The target is the bacterial large ribosomal subunit protein uL22.

Target sequence: MTTLSPLEVKAVARSIRMSPFKVRRVLNQIRGKRYADALILLEFMPYSACDPIRKVLRSAVANAEHNNGMDARDLIVSQAFADEGPVLKRFRPRAQGRAYSIHKRTCSITITVAPVS

Starting binder sequence: GNDGKPLSKEEVEEKIKKLRAEFARKFRRHKRIVRALLPKSDQEKIFKKAKPVLLMFFIMVVKWLGRKYKVEITEKELEEHRGQLAEAIDKIP

Modelled complex:
Amino acid sequence: MTTLSPLEVKAVARSIRMSPFKVRRVLNQIRGKRYADALILLEFMPYSACDPIRKVLRSAVANAEHNNGMDARDLIVSQAFADEGPVLKRFRPRAQGRAYSIHKRTCSITITVAPVS
Amino acid sequence: GNDGKPLSKEEVEEKIKKLRAEFARKFRRHKRIVRALLPKSDQEKIFKKAKPVLLMFFIMVVKWLGRKYKVEITEKELEEHRGQLAEAIDKIP
Repeated sequence: MTTLSPLEVKAVARSIRMSPFKVRRVLNQIRGKRYADALILLEFMPYSACDPIRKVLRSAVANAEHNNGMDARDLIVSQAFADEGPVLKRFRPRAQGRAYSIHKRTCSITITVAPVS
Repeated sequence: GNDGKPLSKEEVEEKIKKLRAEFARKFRRHKRIVRALLPKSDQEKIFKKAKPVLLMFFIMVVKWLGRKYKVEITEKELEEHRGQLAEAIDKIP
């Protein structure tokens, strides 16, 4: 069970149709960064995983600003992780009418922000 | 190893042109977000930090395109591509 300190604010996105391994590579780059520095990486890294991660991070910061009165300048990414979701089994036609199975990985993304001090 | 079919130098240059436009749009979006987020005193510091990061990732993808499509891209050409993007983003208000 994840337990948040009173100063931590999180956001979660579920049902992300992307391998958790791809997502974790990007999350590892932003963990521990100030919000502004994480934004630089997420805007410019050339990976598709940046898009859903950026959205979750912005949601966490917006929650911190709106609900807790926190200053975005002072926020760091205190937690950033992905959990494996269901594997989606898809069937694709193949030449000559035979179908084959494709397994599509999914994940959820959790990002927590907290004040620097 | 290489896993793409060869393309002409001109075809790869067209892909680089499209990539440059994409990165310029990323920087424009970044500026919009930062202006909504931070006071003006902090904005220019962040933009100065962001520019070299953007250029680094752009060049990384340009090099990858050359490897993928089996086209030699010289260091002089890389610097020209970098300069063109740097010029484009300097013009973003």

Nothing here was measured: all structures and all effects on binding are a model's predictions.

## Variant 1: V61I

The bottom line on V61I is poorer predicted binding. Val61, in the binder's second helix, rests against Pro46 in a target loop, and isoleucine keeps that contact. The extra carbon gains no new partner and may simply fit less comfortably, though the contacts alone do not explain the loss. The starting sequence remains the working design.

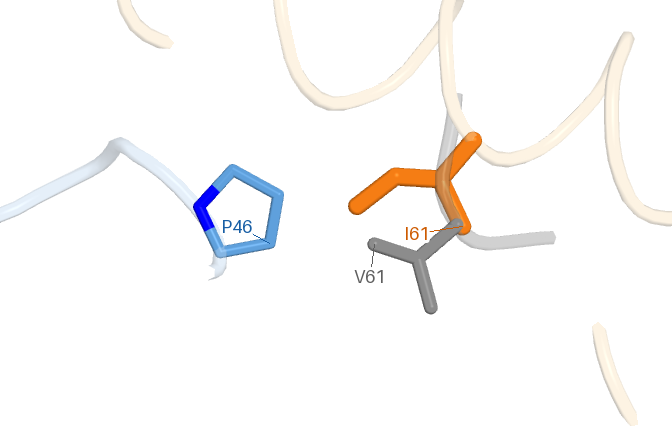
V61I beside target Pro46, with the old side chain in gray, the new one in orange and the target in blue. Throughout, dashed lines are the polar contacts of just the one model drawn; a bond that most other predictions lack is treated as absent in the text.

## Variant 2: V61L

Taken alone, the V61L variant is predicted to bind less tightly than the working design. Leucine also reaches target Pro46, and it generally suits a helix better than valine does. Since two differently branched replacements both lose ground, the likelier issue is their added size. Val61 stays.

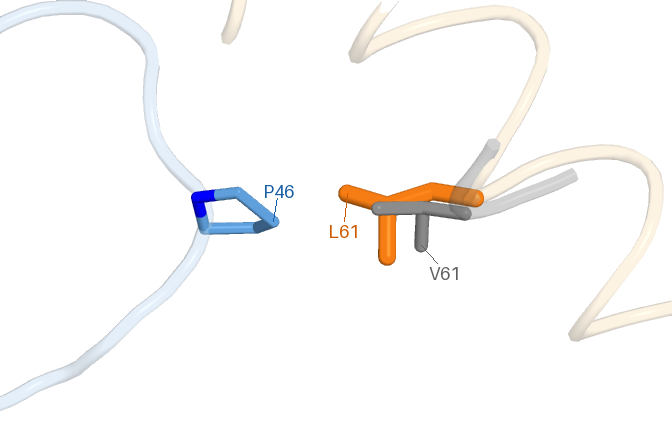
V61L next to target Pro46.

## Variant 3: R29Y

For the R29Y variant, we'd expect weaker binding than the working design's. Arg29, in the binder's first helix, forms a salt bridge with target Glu43, although it also lies near the positive charge of target Arg54. Tyrosine removes both the attraction and the repulsion, and only grazes Glu43.

Elsewhere, binder Ile33 gains contact with target Leu39, while binder Ile46 loses target Ile40. The salt bridge appears to be worth more than relief from the like charge, and Arg29 is kept.

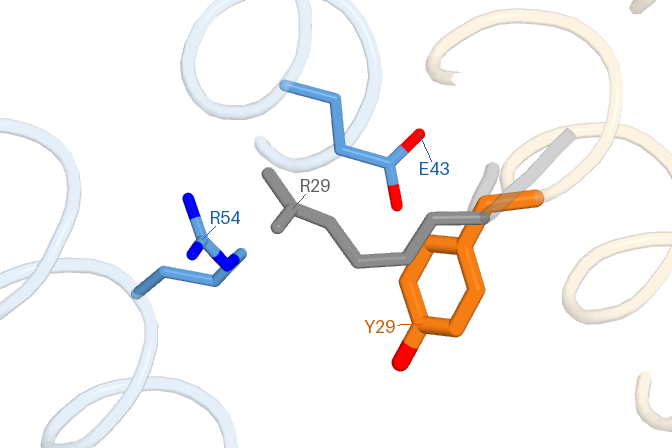
R29Y with target Glu43 and Arg54.

## Variant 4: K26E

K26E is predicted to render the binder far less potent at binding the target. Lys26, in the first helix, lies against target Phe44, a reminder that lysine's long carbon chain can serve as a nonpolar surface. With glutamate, the binder cannot be placed reliably on the target. A shorter, negative side chain may cover the ring poorly and repel nearby target Glu43. The edit is dropped.

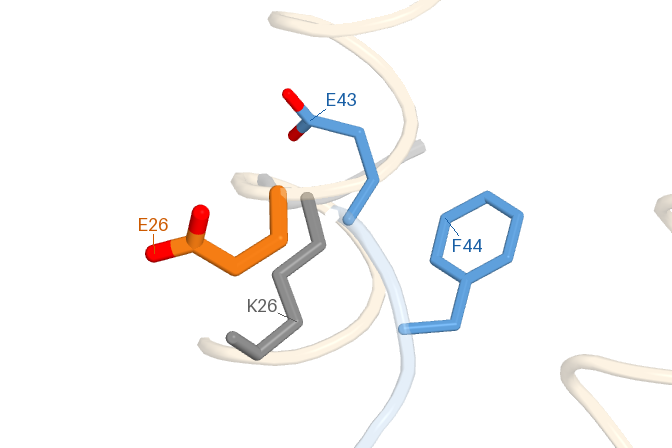
K26E near target Glu43 and Phe44, with the variant laid onto the earlier design's pose.

## Variant 5: D42N

After D42N, the binder is expected to bind about as before. Asp42, near the start of the second helix, makes a salt bridge with target Arg73, whereas the neutral asparagine holds no lasting contact. This ion pair seems to contribute little, as often happens when water competes for both charges. With nothing gained, the working design keeps Asp42.

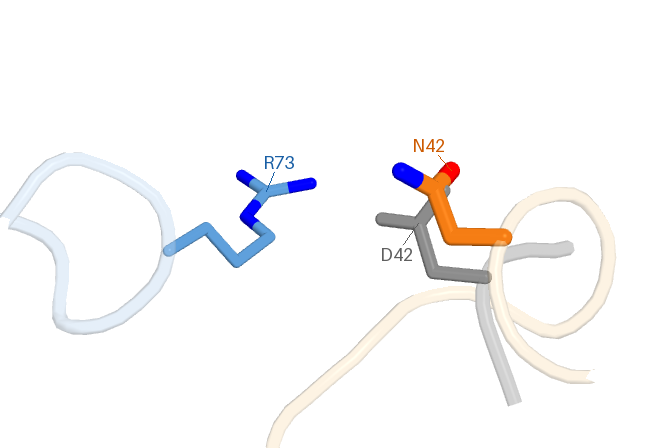
D42N beside target Arg73.

## Variant 6: E13V

The bottom line on E13V is that predicted binding is essentially unaffected. Position 13 belongs to the binder's first helix, and neither glutamate nor valine engages the target from there. That distance from the interface probably explains why trading a charge for a nonpolar group matters so little. Glu13 is retained.

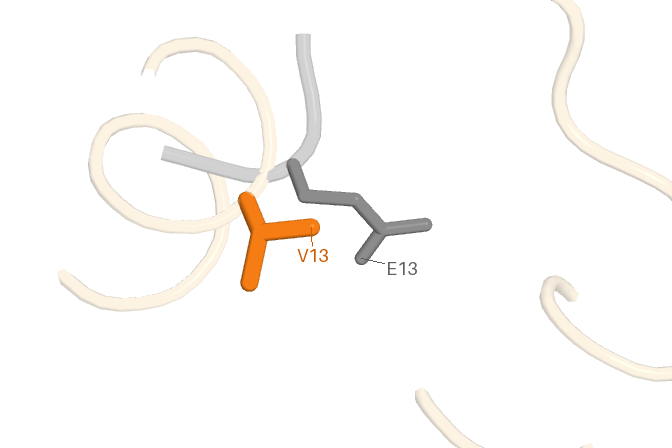
E13V, with no target residue close enough to be drawn.

## Variant 7: V53L

On its own, V53L is predicted to make binding much less tight than the working design's. Val53, in the binder's second helix, sits against target Ile40. The leucine variant yields no trustworthy arrangement of the complex, so its contacts are unknown. Both side chains are hydrophobic, which suggests a problem of shape: leucine reaches farther and may hold the two helices apart. Val53 stays.

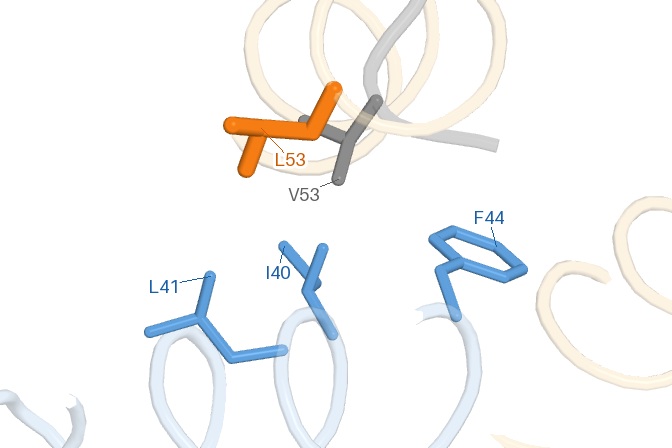
V53L among target Ile40, Leu41 and Phe44.

## Variant 8: F57L

For the F57L variant, we'd expect far weaker binding than the working design's. From the binder's second helix, Phe57 spans target Phe44, Met45 and Pro46, where a target helix gives way to a loop. With leucine, the binder's position becomes uncertain. A smaller aliphatic group presumably cannot replace the broad, flat surface of the ring, and Phe57 is kept.

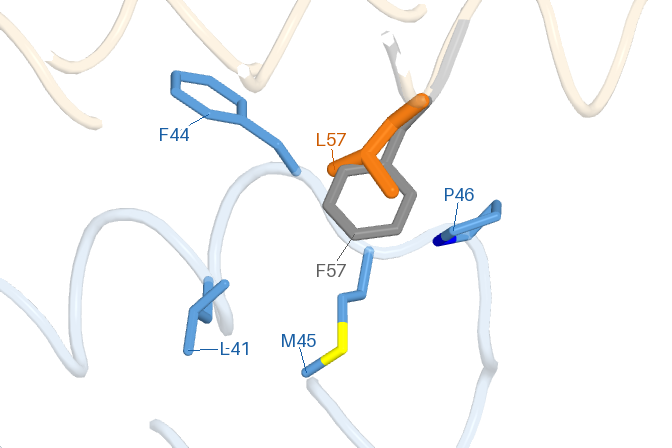
F57L with target Leu41, Phe44, Met45 and Pro46, the variant laid onto the earlier design's pose.

## Variant 9: V53R

As modelled, V53R leaves the binder much less able to bind than the working design. The compact valine that meets target Ile40 becomes a long, charged arginine, and again no dependable complex emerges. Burying a charge could be costly, but uncharged leucine also fares badly here, so limited room is the explanation that fits both. The working design is unchanged.

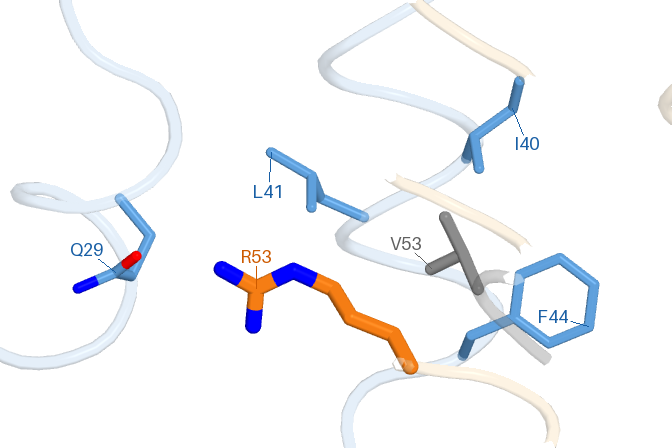
V53R with target Gln29, Ile40, Leu41 and Phe44.

## Variant 10: F23Y

After F23Y, the binder is predicted to bind much more tightly. Phe23, in the first helix, only brushes target Phe44. Tyrosine settles against that residue and forms a hydrogen bond to its backbone.

The two side chains differ only by a hydroxyl group, so the new bond is a plausible source of the gain, perhaps also holding the ring in place. Backbone groups at the end of a helix often lack partners within it, which makes them useful anchors. F23Y enters the working design.

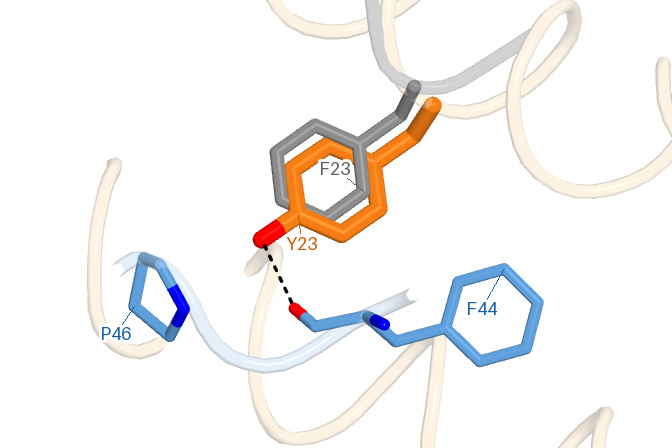
F23Y beside target Phe44 and Pro46.

## Variant 11: L54A

The bottom line on L54A is improved predicted binding over the working design, which now carries Tyr23. Leu54, in the binder's second helix, touches target Phe44, and alanine still does. The partner is the same, so the contacts leave the cause open. The smaller side chain may ease crowding around Phe44, and alanine is also very comfortable in a helix. L54A is carried forward with F23Y.

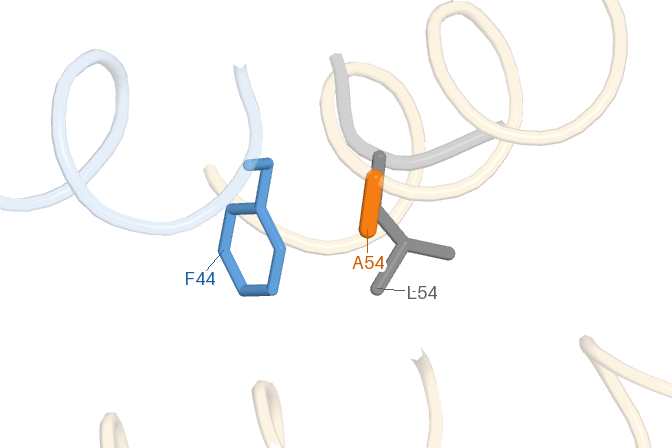
L54A next to target Phe44.

## Variant 12: A24V

Taken alone, the A24V edit is expected to leave binding about as tight as the working design's. Ala24 directly follows Tyr23 in the binder, yet neither it nor valine makes a consistent contact with the target. Successive helical residues point about 100 degrees apart, so the neighbor of an important residue can face quite another way. Ala24 stays.

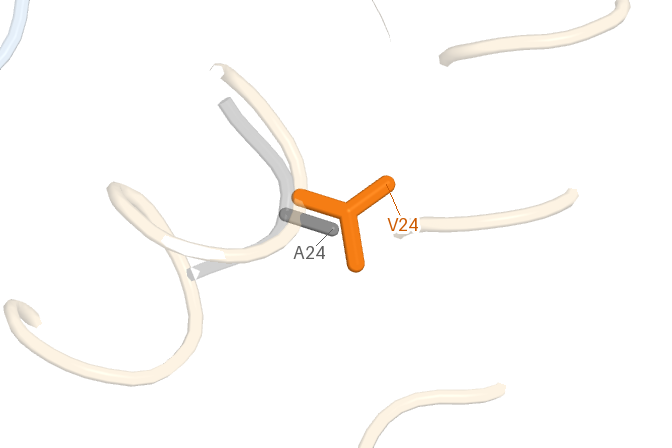
A24V, which has no target residue near enough to show.

## Variant 13: H30F

For the H30F variant, we'd expect binding on par with the working design's. His30, in the binder's first helix, lies against target Ile40 and Phe44. Phenylalanine keeps these and adds target Leu39 and Glu43, but the wider reach brings no clear benefit. Perhaps either ring already supplies the packing that matters. His30 is retained.

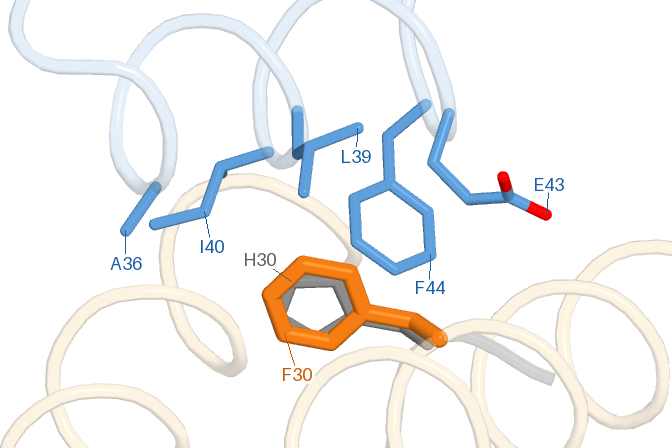
H30F among target Ala36, Leu39, Ile40, Glu43 and Phe44.

## Variant 14: F57I

F57I is predicted to render the binder far less potent at binding than the working design. Isoleucine still meets target Phe44 and Met45, but it loses the contact that phenylalanine makes with Pro46. Read alongside F57L, this suggests that being hydrophobic is not enough at binder position 57, and that the reach and shape of the ring matter. Phe57 remains.

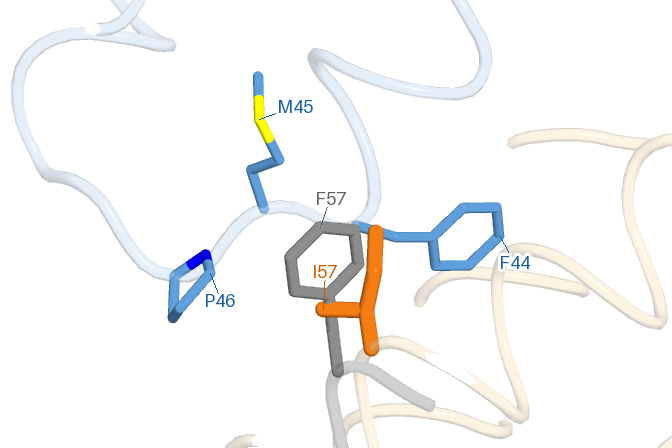
F57I with target Phe44, Met45 and Pro46.

## Variant 15: V61H

After V61H, the binder is expected to bind more loosely. Where valine sits against target Pro46, the larger, more polar histidine hardly meets it. A salt bridge between binder Asp42 and target Arg73 reappears elsewhere without making up the difference. Isoleucine, leucine and histidine all point to a preference for a compact side chain here, and Val61 is kept.

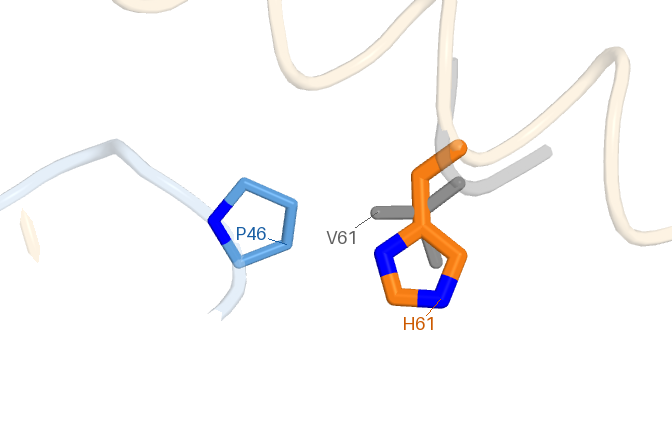
V61H beside target Pro46.

## Variant 16: L38E

For L38E, the bottom line is poorer computed binding. Leu38, in the loop between the binder's first two helices, leans on target Arg73. Glutamate could in principle pair with that arginine, but it makes only glancing contact with Arg73 and target Tyr35, and no salt bridge forms. The edit seems to give up nonpolar contact for little in return, so Leu38 stays.

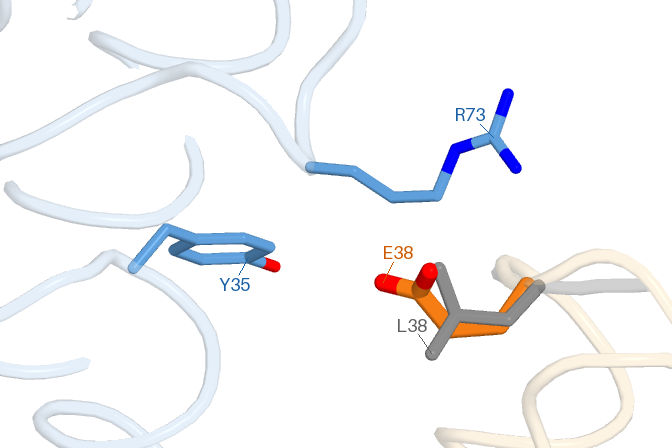
L38E near target Tyr35 and Arg73, with the old binder laid onto the new pose.

## Variant 17: L37D

By itself, L37D is predicted to give tighter binding than the working design's. Leu37, at the end of the binder's first helix, rests against target Tyr35. Aspartate preserves that contact, adds a hydrogen bond to Tyr35 and forms a salt bridge with target Arg58.

Other contacts shift too. Binder Arg29 gains a salt bridge with target Asp51, binder His30 reaches target Leu39 and Glu43, and binder Leu38 leaves target Arg73. Unlike glutamate at position 38, this acid finds polar partners, which probably underlies the gain. L37D joins the working design.

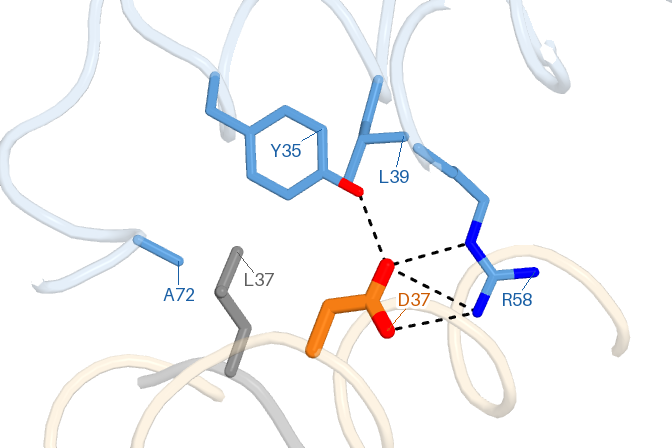
L37D with target Tyr35, Leu39, Arg58 and Ala72.

## Variant 18: S41E

For the S41E variant, we'd expect binding to match the working design's closely. Ser41, early in the binder's second helix, forms a hydrogen bond to target Arg73, and glutamate replaces it with a salt bridge. Exchanging one polar link for another to the same partner appears to be an even trade. Ser41 is kept.

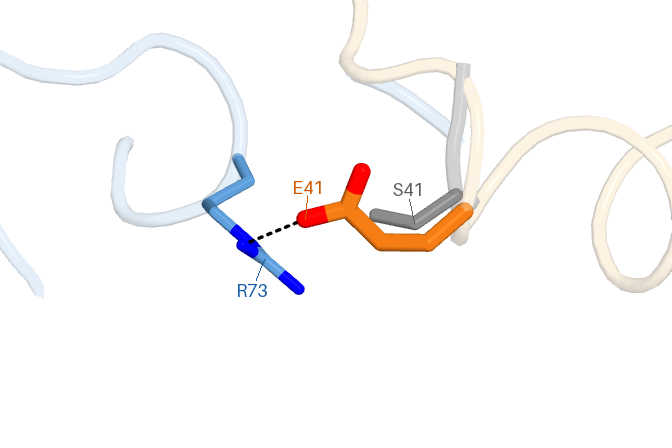
S41E beside target Arg73.

## The resulting design and what the target wants

The best design of the series carries F23Y, L37D and L54A. It is predicted to bind far better than the starting design, and its interface is modelled with confidence.

Final binder sequence: GNDGKPLSKEEVEEKIKKLRAEYARKFRRHKRIVRADLPKSDQEKIFKKAKPVALMFFIMVVKWLGRKYKVEITEKELEEHRGQLAEAIDKIP

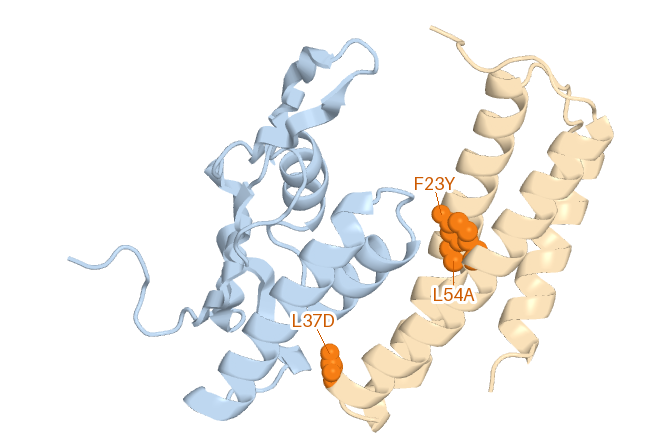
The whole final complex, with the target in pale blue, the binder in pale orange and the side chains that differ from the start as orange spheres.

The predictions favor a binder that fits closely around the nonpolar patch formed by target Ile40, Phe44, Met45 and Pro46. On the binder, that means phenylalanine at 57 to span the patch, tyrosine at 23 to bond with the backbone of target Phe44, and lysine at 26 to lie along that same residue. Around these, small side chains do best: valine at 53 and 61, and alanine at 54. Position 30 accepts either histidine or phenylalanine.

Beyond the patch, the predictions favor charges with well-placed partners: binder Arg29 facing target Glu43 and Asp51, and binder Asp37 facing target Tyr35 and Arg58. The links from binder positions 41 and 42 to target Arg73 tolerate the edits tried, as do positions 13 and 24, which lie off the interface.

The changes to avoid, by these predictions, are extra bulk at binder positions 53 and 61, an aliphatic replacement for the ring at 57, glutamate at 26 or 38, and trading the arginine at 29 for tyrosine.